A tryptophan flanked by phenylalanine and leucine marks one end of a long, mostly helical site on the target, a DUF3782 domain-containing protein from Bacteroidota.

Target sequence: MDDQNSRVEEPQASYGQPLSFDKVWLMFQETNKQFKETDKQFKETDKQFKETDNLIKELSKKADKRSAETERRFRETDKKMKMLHDLFVTQWGKLMETLVEGDLIKLLNSRGIDVHQTSQRVSGSYDGNPYEFDIIAVNGKEVVIVEVKTTLRVKDVTKFIEKLSLAKVWMPELSNKDIYGAVAYLTANSDSHIMSAKKGLFVIRATGSSASVTNKADFKPARF

The starting design is an 84-residue minibinder with two helices: MSRKERAIEDIDGLIDIINEMQETTADYMDILAERMKRLEKQGKTDSDEYKYLKRVYEERVENQEDFDDAKKELRKQKRKLEAS

All structures and outcomes here are computed, not measured in a laboratory. Each variant is built from, and compared with, the best design so far, called the incumbent. At the start, helix 1 makes nearly all the contacts, with binder L14, I17, I18 and M21 gathered around target F88.

## Reversing a charge

What does E73R do on helix 2? It ranks better and becomes the incumbent. The glutamate has no lasting contact, whereas the arginine lies against target V24, perhaps through its long hydrocarbon stem. The binder also shifts, bringing its I17 onto target L84, so the benefit may not be purely local.

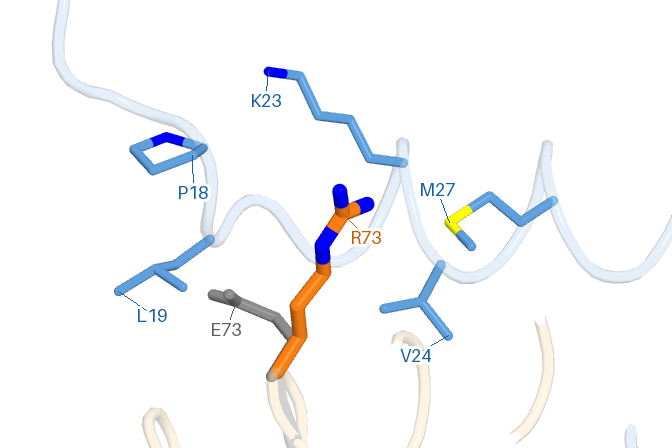
E73R near target K23, V24 and M27, with the old binder overlaid on the new pose, the old side chain gray, the new one orange and target residues blue. The close-ups each come from a single predicted structure, whose polar contacts are dashed; a bond that most other predictions lack is treated as absent in the text.

## Three charged replacements

How does M21R+R35E+E62K fare? It is expected to be a weaker binder, and the incumbent stays. Binder M21 sits among target F28, M81, L84 and F88. In a shifted pose, the arginine keeps only M81 of these and reaches toward target F42, T45 and D46. Binder position 35 loses its own salt bridge to D46, while position 62 remains unengaged. Charge in a hydrophobic patch is a plausible cause, though not an isolated one.

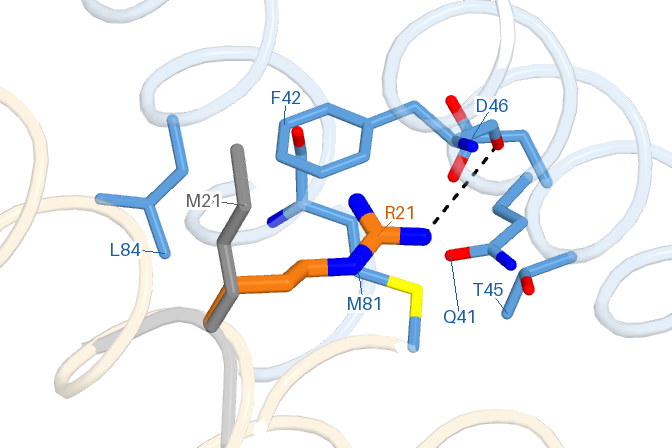
M21R with target F42, D46, M81 and L84, the old binder overlaid on the new pose.

## One carbon shorter

Does I31V matter on helix 1? It brings a large predicted loss and is dropped. Valine still meets target R73 and F74 and adds T70, but the binder moves and its I17 leaves target L84. These contacts do not explain the size of the loss.

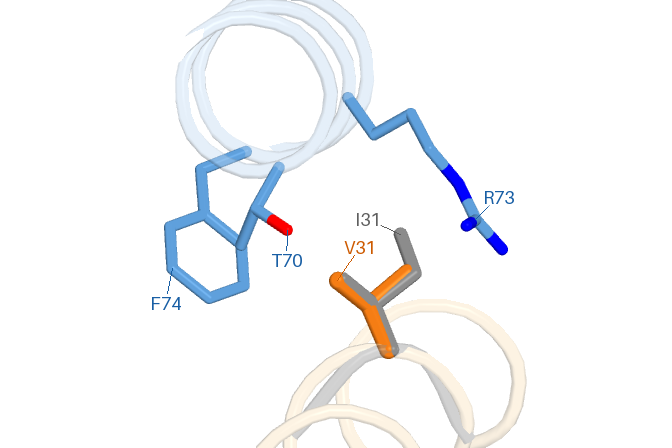
I31V beside target T70, R73 and F74, the old binder overlaid on the new pose.

## Along helix 2

What follows from D66K+A70I+Q77M? The result is a predicted gain, and all three changes carry forward. As the pose shifts, binder position 66 trades target M27 for T38 and hydrogen bonds with Q34 and Q41. Binder I70 rests on target Q34 and F35, where alanine only grazed V24. Binder position 77 moves from target F21 to V24, M27 and F28. Added hydrophobic bulk probably suits this nonpolar stripe, but no single change can take the credit.

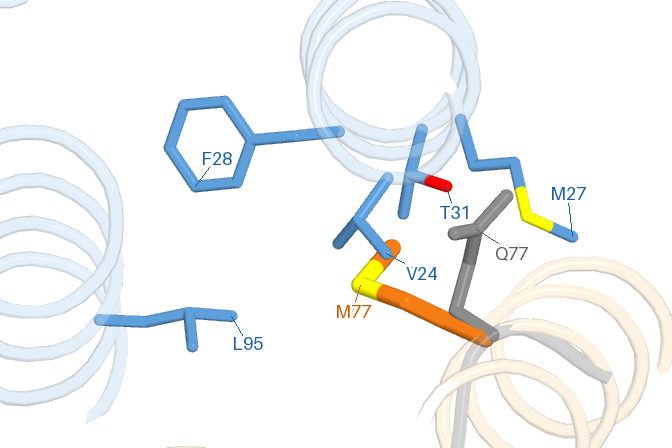
Q77M with target V24, M27 and F28, the old binder overlaid on the new pose.

## A longer acid

What comes of the extra reach in D27E? The ranking is about the same, so aspartate stays. Both acids only brush target T77. Some contacts disappear elsewhere, including the salt bridge from binder R60 to target D46, without evident cost.

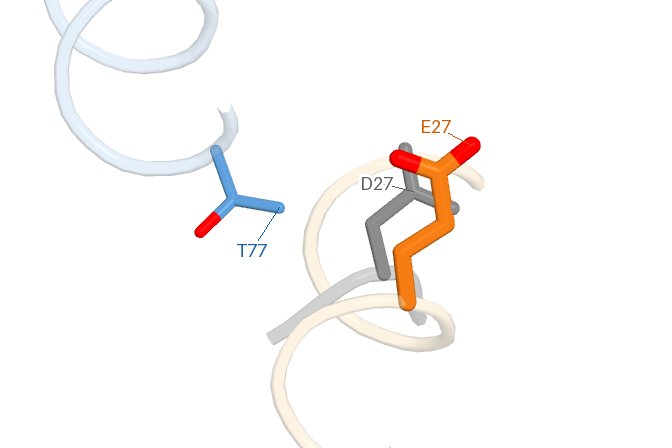
D27E next to target T77.

## Along helix 1

Where does A7N+D27L+R38W land? It ranks far worse and is set aside. In the incumbent, binder A7 skims target L95 and T98, D27 skims target T77, and R38 lies near the like-charged target R66. The variant cannot be placed reliably, so its contacts offer no explanation. Crowding at position 7 is only a guess.

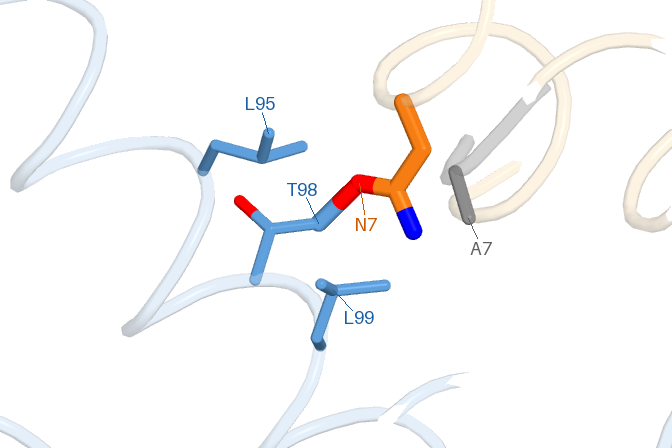
A7N near target L95, T98 and L99.

## A shorter acid

What happens with E34D? The prediction hardly moves, and the incumbent remains. Binder E34 forms a salt bridge with target R73, which the shorter aspartate scarcely reaches. That pairing seems to add little, as is common for salt bridges that compete with water.

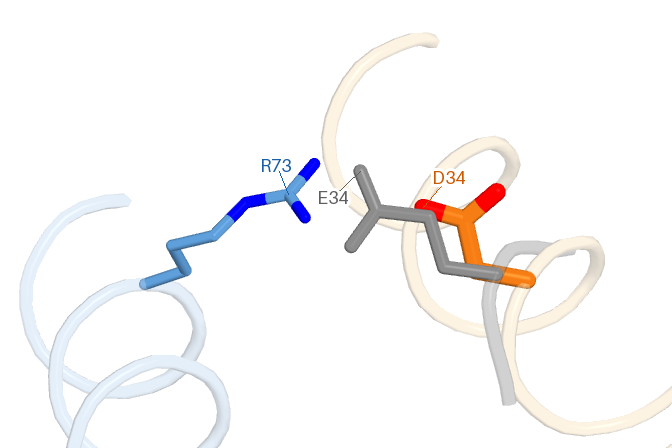
E34D beside target R73.

## One lysine in, one out

And M21K+K66S? This variant is expected to be a much weaker binder and is not kept. Binder M21 now nestles among target F35, M81, L84 and H85, while binder K66 hydrogen bonds to target Q34 and Q41. No dependable pose emerges for the variant. Burying a charge at 21, shortening the reach at 66, or both could be responsible.

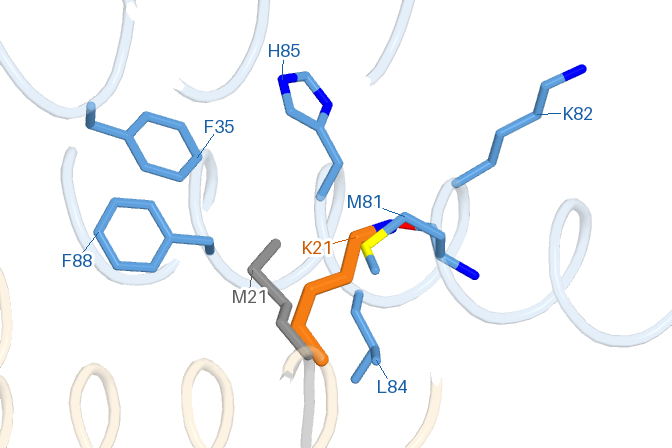
M21K overlaid on the incumbent's pose, among target F35, M81, L84 and H85.

## Smaller, branched side chains

How does R3T+L14T+M77V compare? It ranks worse, leaving the incumbent in place. Binder L14 touches target F88, Q91, W92 and L95, but threonine retains only the aromatic pair. Valine at 77 keeps target M27 while losing V24 and F28, and position 3 swaps target E101 for T98. Thinner packing in two hydrophobic patches is a likely reason.

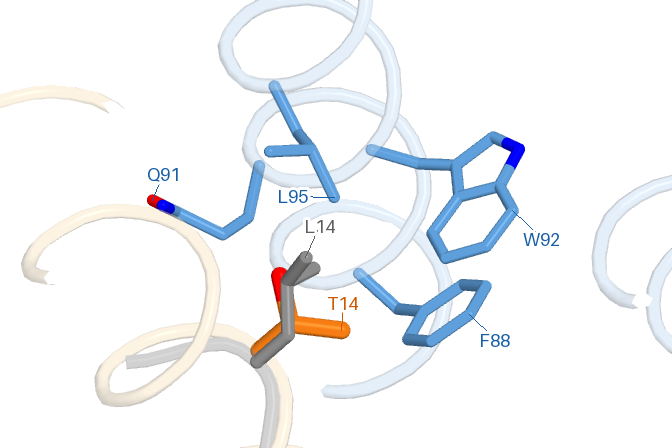
L14T with target F88, Q91, W92 and L95.

## Early in helix 2

What is the effect of L53R+E59S+R60K? The predicted loss is large, and none of the changes is kept. Beforehand, binder E59 leans on target T45, R60 meets target F42 and pairs with D46, and binder L53 has no regular partner. The variant's placement is too uncertain to show which change matters.

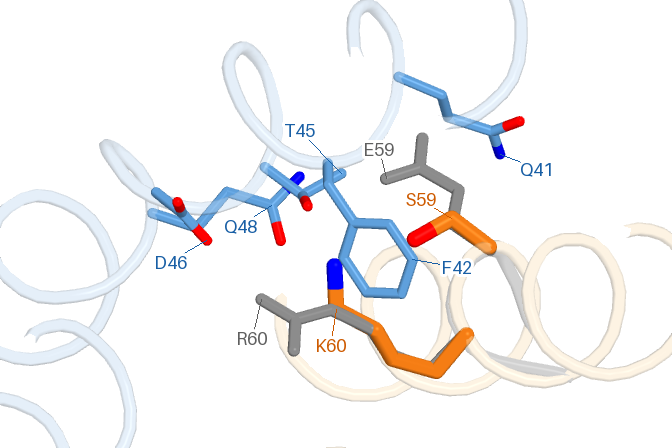
R60K and E59S overlaid on the incumbent's pose, near target F42, T45 and D46.

## Lysine in different company

What about I18A+R60K? It ranks about level with the incumbent, which stays. Alanine at 18 loosens the contact with target F88, though binder M21 now reaches that ring and may compensate. Lysine at 60 gives up target F42 and D46 for a faint touch on T45. Since R60K is tolerated here, the previous loss more likely involves L53R, E59S or the combination.

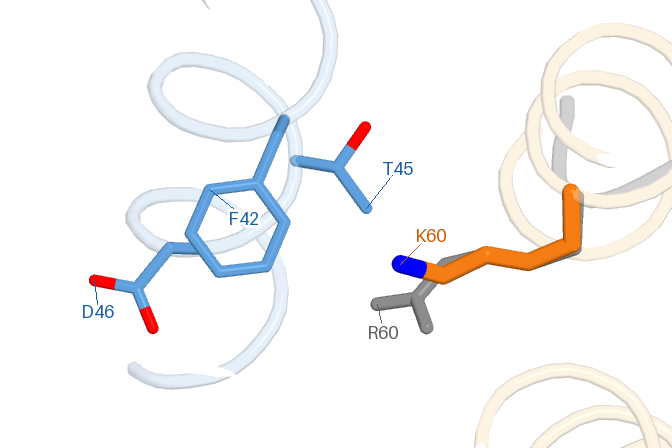
R60K near target F42, T45 and D46.

## Removing two charges

Does E62G+R73V alter the ranking? It makes little difference and is not adopted. Hydrogen bonds from binder E62 to target Q41 and from binder R73 to target Q34 vanish. The pose shifts, with the valine settling on target V24 and binder M21 gaining target F28. Either those bonds contribute little or the new packing offsets them.

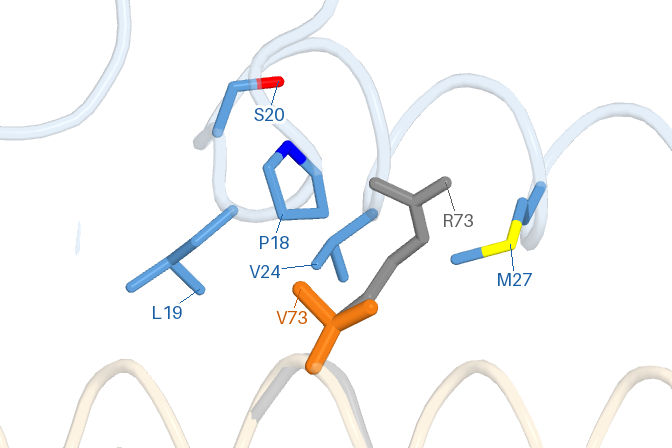
R73V near target V24 and M27, the old binder overlaid on the new pose.

## Revisiting three positions

How does M21S+I31V+R35E turn out? Predicted binding is essentially unchanged, and the incumbent holds. Serine at 21 gives up methionine's packing and only grazes target L84. Binder position 31 keeps target R73 and F74, and position 35 keeps target I56.

The earlier cost of I31V therefore appears to depend on context. Methionine at 21 also looks dispensable here: if arginine and lysine hurt there, a long charged side chain is a likelier reason than lost packing.

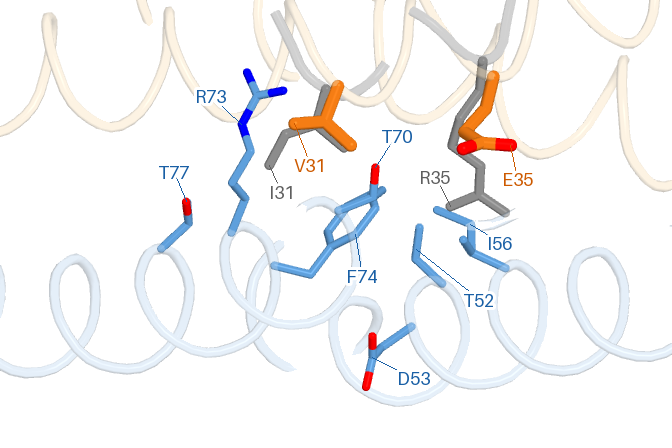
I31V and R35E with target I56, R73 and F74.

## Removing two hydroxyls

What does T24V+Y52L bring? It is expected to be a stronger binder and takes over as the incumbent. Binder V24 keeps threonine's contacts with target T77 and M81 and adds K80. Binder L52 meets target F49, T52 and D53, where tyrosine met Q48 and T52. Binder R35 also gains a salt bridge to target D53. Closer nonpolar packing may explain the gain, but the two changes are not tested separately.

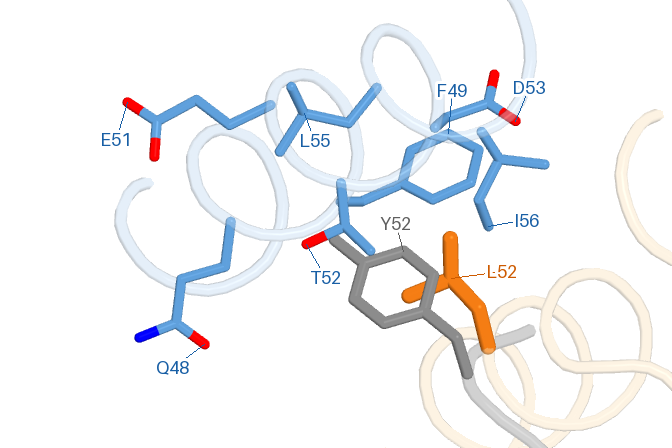
Y52L with target Q48, F49, T52 and D53.

## Three hydrophobic replacements

Where does E20L+M77I+S84Y rank? It ranks worse and is discarded. Position 20 touches target L84 either way, and the terminal tyrosine finds target L19, S20 and F21, which serine did not engage. Isoleucine at 77, however, keeps only target M27, just as valine did. The repetition suggests that methionine's unbranched reach matters, although neither variant isolates it.

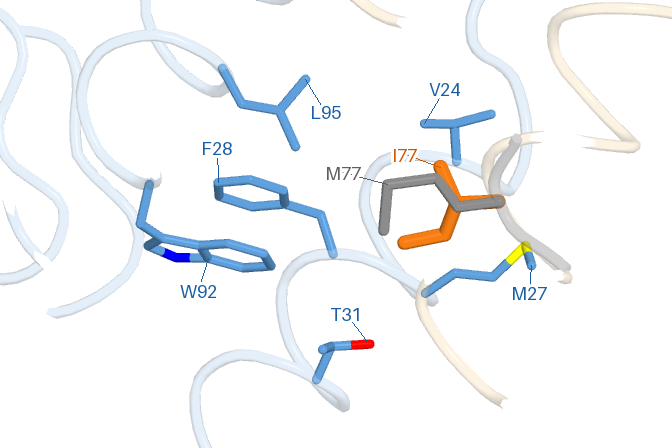
M77I with target V24, M27 and F28.

## Three changes on helix 2

What results from L52K+K66N+D69F? A large predicted loss follows, so the incumbent stands. Asparagine at 66 preserves the contact with target T38 and the hydrogen bond to Q41, and phenylalanine at 69 sits against target Q34, which aspartate hardly reached. Lysine at 52 loses target F49 and D53 and only skims T52. That makes L52K the leading suspect, without clearing the others.

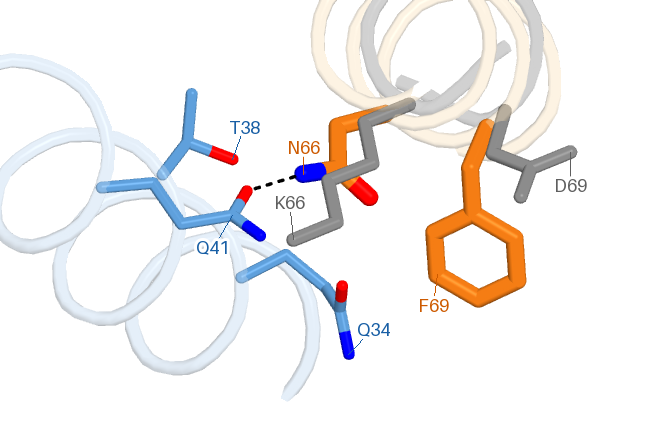
K66N and D69F beside target Q34, T38 and Q41.

## What the target wants

The best design carries E73R+D66K+A70I+Q77M+T24V+Y52L. It ranks far better than the start, and its interface is predicted with confidence.

Final sequence: MSRKERAIEDIDGLIDIINEMQEVTADYMDILAERMKRLEKQGKTDSDEYKLLKRVYEERVENQEKFDDIKKRLRKMKRKLEAS

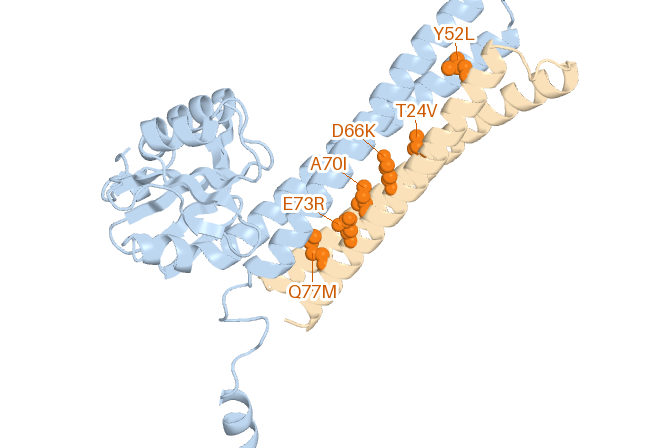
The final complex, with the target pale blue, the binder pale orange and side chains that differ from the start as orange spheres.

The predictions favor a binder that lays hydrophobic side chains along the target with both helices. On helix 1, binder L14 and I17 cover the region around target F88, with L14 reaching W92. A compact nonpolar residue at 24 meets target M81, and binder Y28, I31 and L32 surround target F74.

On helix 2, the favored set is leucine at 52 against target F49, isoleucine at 70 against target F35, and methionine at 77 across target V24, M27 and F28. Binder K66 and R73 reach polar partners, target Q41 and Q34, although the arginine appears replaceable. Most of these residues arrive in groups, so their individual worth is inferred.

The predictions argue against long positive side chains at binder positions 21 and 52, threonine at 14, and valine or isoleucine at 77. Shortening I31 is risky in at least one context. The salt bridges made by binder E34 and R60 can go with little predicted effect, so coverage of the target's hydrophobic patches appears the better priority.